# Nanobody mutations at the surface of an XRE family regulator

The target is a putative bacterial transcriptional regulator of the XRE family.

Target sequence: MMAYANKAFDAFTVKLGRKIQELREAKGYSQEKLAYLSDLDRVSIGYIEQGRRSPKLSTLFVLAKQLDVSVADFFTGL

Starting nanobody, the binder, numbered sequentially along its chain: EVQLVESGGGVVQPGGSLRLSCVASRISVSDNIMAWYRQTPGNQRDWLATIMPSGTKNYADSVKGRFTVSRDNAKNTVYLQMNSLRPEDTALYYCRDLLHDYWGQGTLVTVSS

All structures and binding effects described here are computed predictions, and none was measured.

## CDR3 and CDR2 near target Thr76 and Asp68

The first trial put isoleucine in place of Leu99, in the binder's CDR3, and predicted affinity was about the same. Like leucine, isoleucine made a backbone hydrogen bond to target Lys19 and lay against target Leu23, Asp73 and Thr76, although it no longer packed against Lys19. Some neighbouring contacts shifted, but either branched hydrophobic side chain seemed to serve. The starting sequence remained the best design so far.

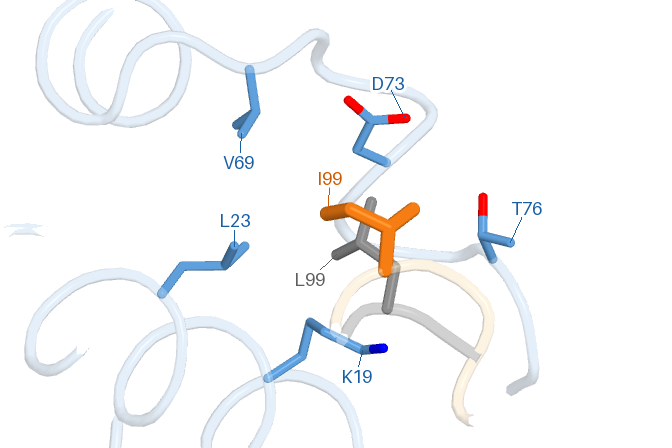
Isoleucine in place of Leu99, with the old side chain in gray, the new one in orange and target Lys19, Leu23, Val69, Asp73 and Thr76 in blue. Only one of the repeated predictions is pictured each time, with dashes for its possible hydrogen bonds; some don't hold up in repeat predictions, and the text doesn't count them.

Tyrosine in place of Ser54, in CDR2, lowered predicted affinity. Serine had grazed target Asp68, whereas tyrosine found no lasting contact. Binder Thr50 lost its hydrogen bond to the backbone of target Ala26, which binder Asn58 now bonded instead, and binder Met52 and Trp47 left target Asp68 and Gly28, respectively. The large ring may have shifted how CDR2 sat. Serine was retained.

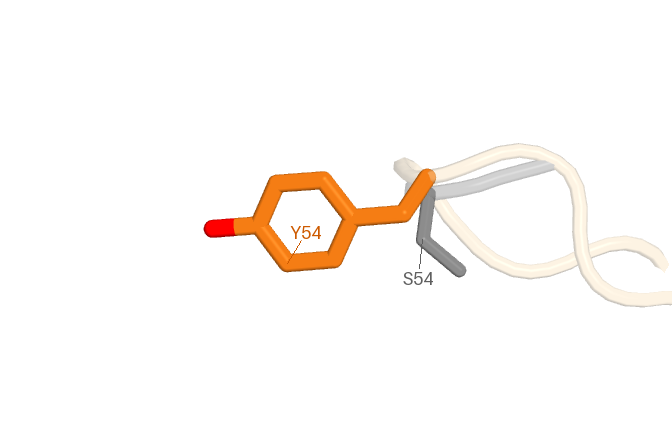
Tyrosine in place of Ser54, with the old binder laid onto the new pose and no target residue close enough to be drawn.

With tyrosine in place of His100, in CDR3, predicted affinity hardly moved. Both rings rested against target Thr76, so this contact apparently did not need histidine's particular chemistry. Nearby, binder Leu98 picked up target Glu22 while binder Leu99 let go of target Leu23. Histidine stayed.

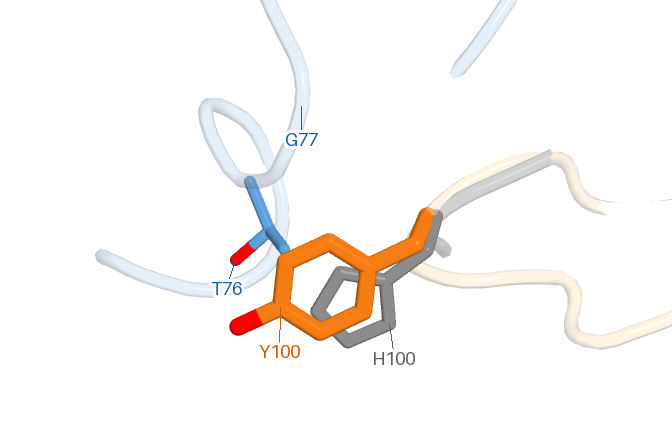
Tyrosine in place of His100, beside target Thr76 and Gly77.

Predicted affinity was higher with serine in place of Thr56, in CDR2. The mutation removed a methyl group and kept the hydroxyl. Neither residue touched the target consistently, so the contacts do not explain the gain. This became the best design so far.

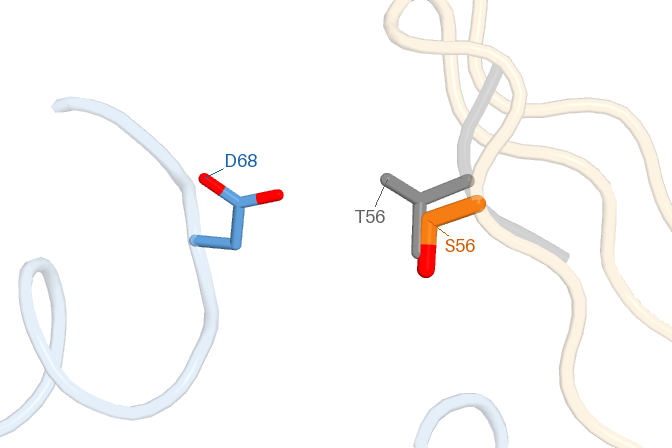
Serine in place of Thr56, shown with target Asp68.

## The target helix from Glu22 to Lys27

Tryptophan in place of Leu98, in CDR3, gave a much lower predicted affinity. Leucine had nestled against Leu23 on the target's helix, one nonpolar side chain against another. The mutant could not be placed reliably on the target, so its contacts are unknown, but the rigid double ring may have been too large for the space. Leucine was kept.

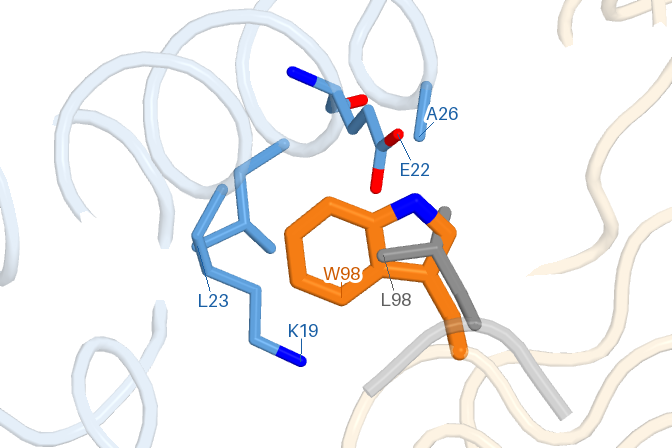
Tryptophan in place of Leu98, with target Lys19, Glu22, Leu23 and Ala26.

Next came phenylalanine in place of Arg96, also in CDR3, and predicted affinity fell sharply. Arginine's positive tip had formed a salt bridge with the negative carboxylate of target Glu22. Phenylalanine has no charge to offer such a partner, which is a plausible cause, though the mutant's binding arrangement was too uncertain to confirm it. The mutation was discarded.

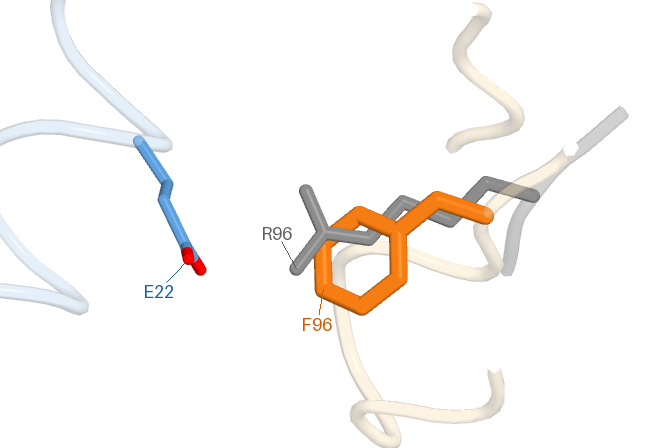
Phenylalanine in place of Arg96, near target Glu22.

Predicted affinity was far lower with methionine in place of Asn58, in CDR2. Asparagine had leaned against target Lys27, and in some mutants it also hydrogen-bonded to the backbone of target Ala26. No dependable model of the complex emerged with methionine. A short polar side chain may suit this end of the helix better than a longer, greasy one. Asparagine stayed.

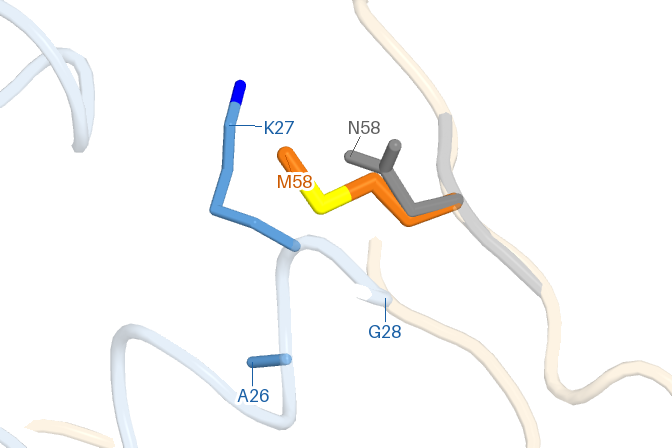
Methionine in place of Asn58, with the variant laid onto the earlier design's pose beside target Ala26, Lys27 and Gly28.

Phenylalanine in place of Leu98 made predicted affinity much lower. As with tryptophan, leucine's contact with target Leu23 gave way to a complex that could not be modelled with confidence. Even a single aromatic ring seemed a poor fit here, suggesting that shape mattered as well as hydrophobicity. It was not carried forward.

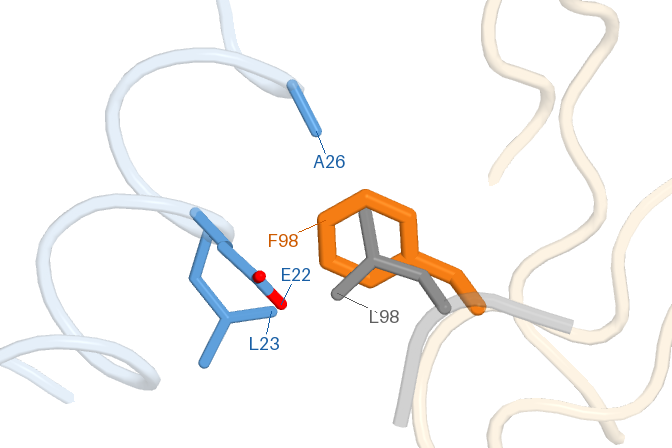
Phenylalanine in place of Leu98, with target Glu22, Leu23 and Ala26.

Isoleucine in place of Leu98 raised predicted affinity. Isoleucine is the same size as leucine but branches closer to the backbone. It only brushed target Leu23 and Ala26, where leucine had sat firmly against Leu23, so the contacts offer no clear reason for the improvement. The best design so far now carried Ser56 and Ile98.

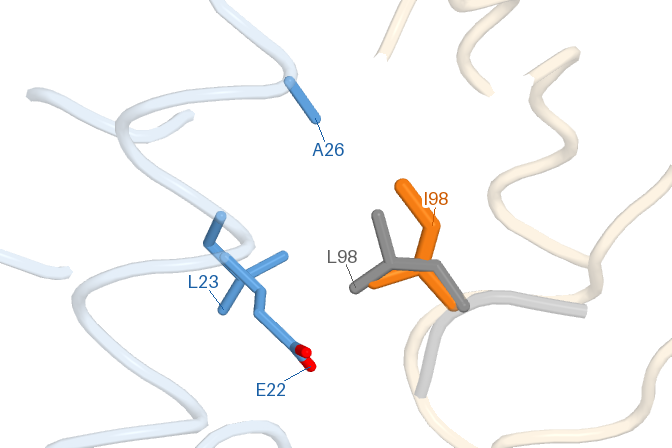
Isoleucine in place of Leu98, with target Glu22, Leu23 and Ala26.

## CDR2 facing target Asp73 and Ala26

With lysine in place of Pro53, in CDR2, predicted affinity was higher. Proline had made no lasting contact, but lysine's long, positively charged side chain reached target Asp73 and formed a salt bridge. Binder Ser54 also gained a hydrogen bond to target Asp68, and binder Met52 settled against target Lys27. Less favorably, binder Trp47 left target Glu25, and binder Asp101 came near the similarly charged target Glu22. The salt bridge probably helped, and removing proline's backbone constraint may have let the loop adjust. Lys53 joined the best design so far.

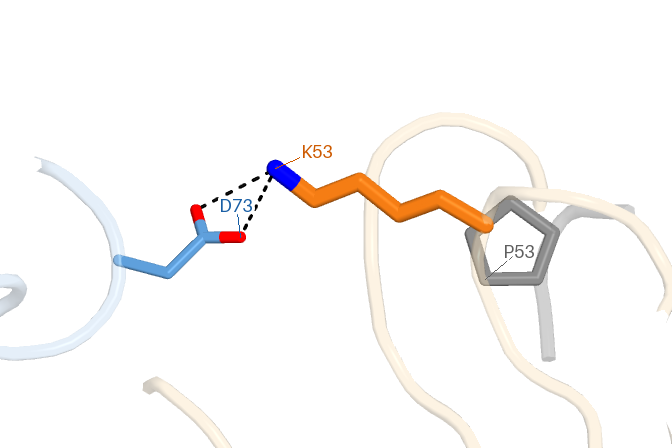
Lysine in place of Pro53, shown with target Asp73.

Arginine in place of Thr50, in CDR2, sent predicted affinity far lower. Threonine had rested on target Ala26 and hydrogen-bonded to its backbone. Arginine did both, bonded to the backbone of target Leu67 as well, and pressed against target Lys27, bringing like charges together. Meanwhile, the contacts of binder Met52 with target Lys27 and binder Ser54 with target Asp68 disappeared. Bulk and repulsion probably outweighed the added bond, so threonine was kept.

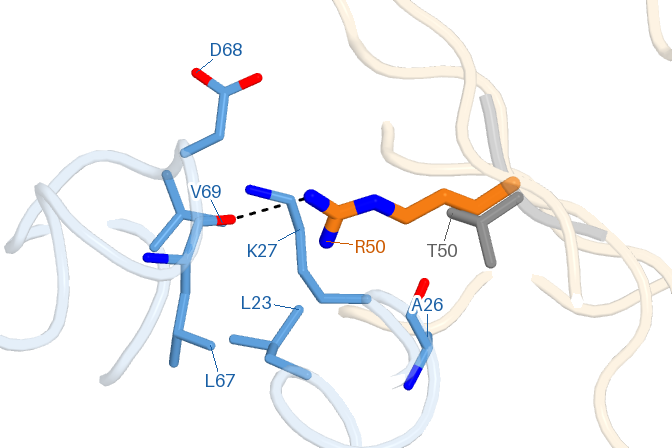
Arginine in place of Thr50, among target Leu23, Ala26, Lys27, Leu67, Asp68 and Val69.

## CDR1 and CDR3 around target Glu22 and Leu23

Valine in place of Ile33, in CDR1, left predicted affinity essentially unchanged. Isoleucine had skimmed target Leu23 and Val69, and the shorter valine sat against Leu23 alone. Both are branched and nonpolar, and either seemed adequate beside this hydrophobic patch. Isoleucine remained.

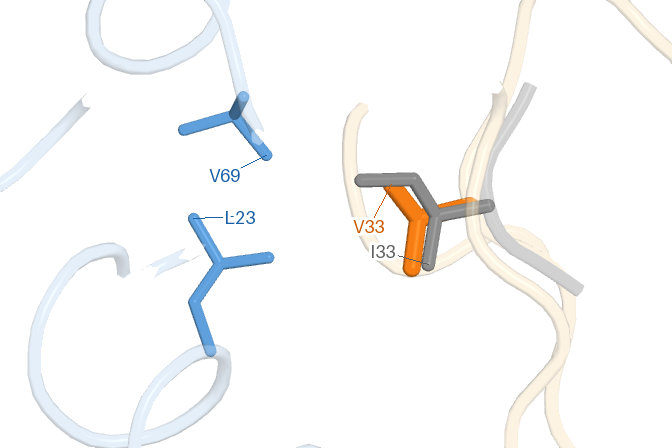
Valine in place of Ile33, with target Leu23 and Val69.

Predicted affinity was about the same with glycine in place of Asp101, in CDR3. Removing the side chain ended its like-charge encounter with target Glu22, but glycine made no regular contact of its own, and binder Leu99 slipped off target Leu23. Either the repulsion was mild or its relief was offset by a looser loop. The mutation was not adopted.

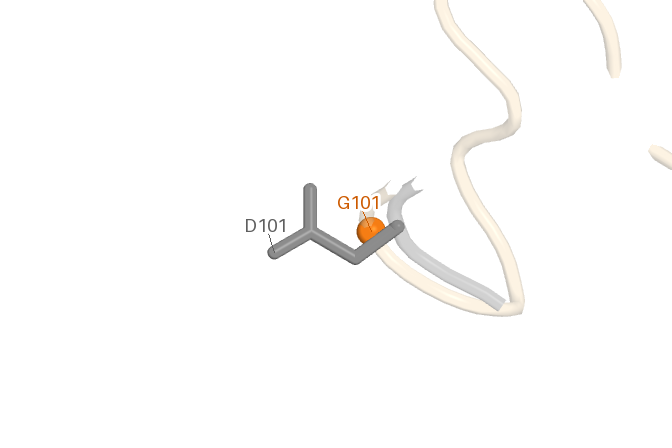
Glycine in place of Asp101, with no target residue close enough to be drawn.

Glutamate in place of Arg96 lowered predicted affinity. The salt bridge to target Glu22 became a meeting of negative charges, and binder Leu99 lost touch with target Leu23. Both replacements tried here removed the bridge and fared worse, which supports its importance. Charge alone cannot explain why neutral phenylalanine had cost more, so ring shape may also have mattered. Arginine stayed.

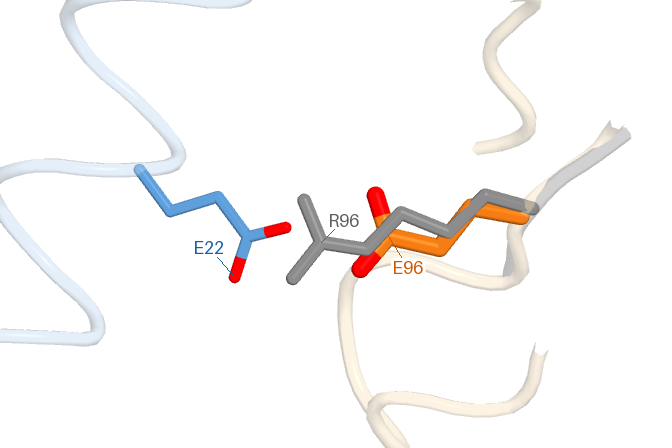
Glutamate in place of Arg96, near target Glu22.

Valine in place of Ile98 made no appreciable difference to predicted affinity. In the best design so far, isoleucine now sat against target Leu23, while valine rested on target Ala26 instead. A slightly smaller aliphatic side chain could evidently still find a nonpolar partner on the helix. Isoleucine was retained.

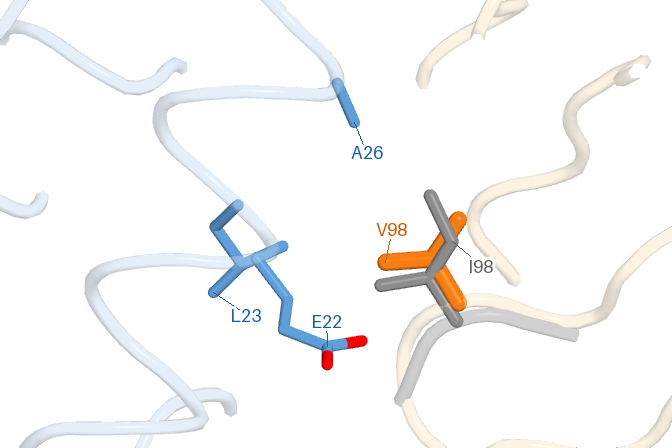
Valine in place of Ile98, with target Glu22, Leu23 and Ala26.

With threonine in place of Ser28, in CDR1, predicted affinity held level. Neither residue engaged the target in any sustained way, so the extra methyl group presumably had little to act on. Serine was kept.

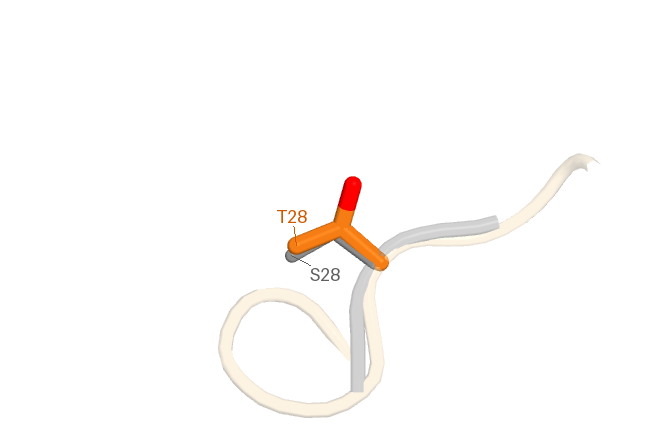
Threonine in place of Ser28, with no target residue close enough to be drawn.

## Binder positions 98 and 50 along the target helix

Predicted affinity dropped steeply with glycine in place of Ile98. Isoleucine's contact with target Leu23 vanished, glycine only grazed target Lys19, and binder Leu99 also came away from Leu23. Having no side chain, glycine probably left the nonpolar patch uncovered and made the loop more flexible. Together with the aromatic trials, this suggested that a side chain here could be too small as well as too large. Isoleucine stayed.

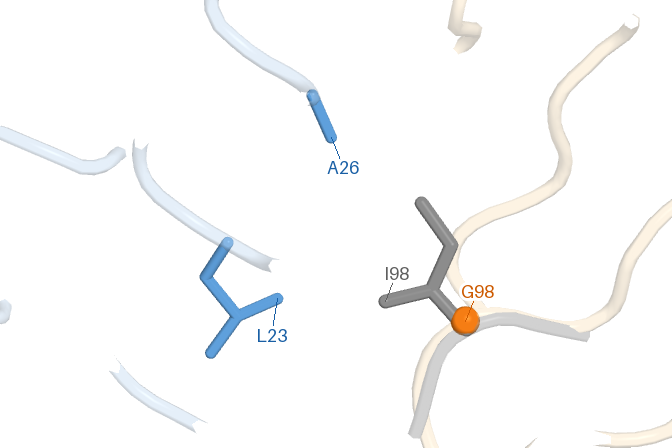
Glycine in place of Ile98, with target Leu23 and Ala26.

Leucine in place of Thr50 gave a far lower predicted affinity. It still lay against target Ala26 but had no hydroxyl for the hydrogen bond to that residue's backbone. Binder Asn58 took up such a bond, and binder Trp47 lost target Gly28. Arginine had kept the bond and still fared badly, so the likelier shared problem was that both replacements were larger than threonine. The mutation was rejected.

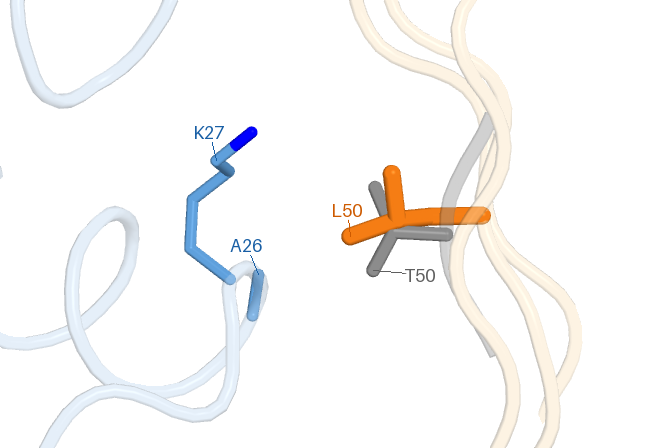
Leucine in place of Thr50, beside target Ala26 and Lys27.

Leucine in place of Ile98 restored the starting residue, and predicted affinity was about the same. Leucine met target Glu22 as well as Leu23, while binder Leu99 lost its contact with Leu23. Isoleucine's earlier advantage did not reappear with Lys53 present, so it may have depended on the rest of the binder. The best design so far kept Ile98.

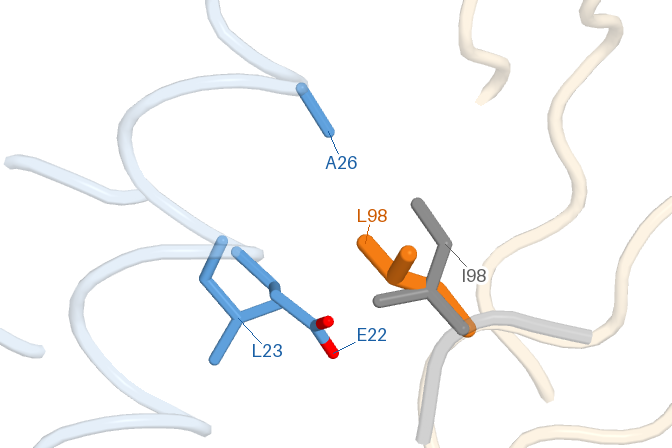
Leucine in place of Ile98, with target Glu22, Leu23 and Ala26.

## The whole interface

The best design overall carried lysine in place of Pro53, serine in place of Thr56 and isoleucine in place of Leu98. Its predicted affinity was much higher than that of the starting nanobody, and its interface was modelled with confidence.

Final sequence: EVQLVESGGGVVQPGGSLRLSCVASRISVSDNIMAWYRQTPGNQRDWLATIMKSGSKNYADSVKGRFTVSRDNAKNTVYLQMNSLRPEDTALYYCRDILHDYWGQGTLVTVSS

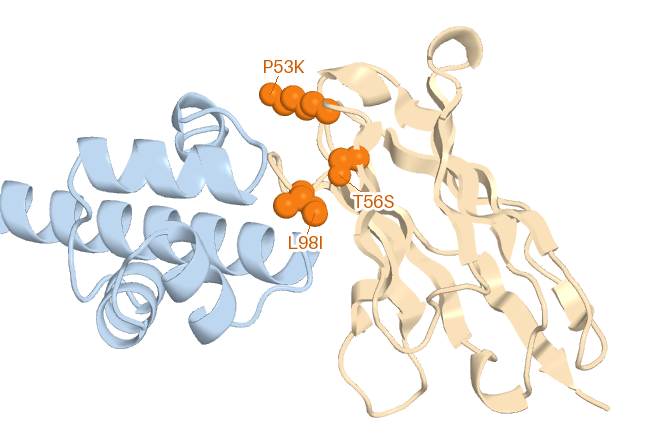
The whole final complex, with the target in pale blue, the binder in pale orange and the side chains that differ from the start as orange spheres.

The predictions favor a binder that covers the nonpolar patch at target Leu23 and Ala26 and pairs positive charges with nearby acidic residues. On the binder, that means arginine at 96 for target Glu22, lysine at 53 for target Asp73, and a medium aliphatic side chain at 98, whether isoleucine, leucine or valine. Position 99 accepts leucine or isoleucine, with its backbone bonded to target Lys19, and position 100 accepts histidine or tyrosine against target Thr76.

In CDR2, the predictions favor small polar side chains at several positions: Thr50 for the backbone of target Ala26, Ser54 for target Asp68 and Asn58 beside target Lys27. Ser56 is also preferred, for no evident reason. Binder Trp47 and Met52 complete the interface, but neither was varied.

The binder changes to avoid, according to these predictions, are aromatic rings or glycine at 98, loss of the positive charge at 96, larger side chains at 50, tyrosine at 54 and methionine at 58.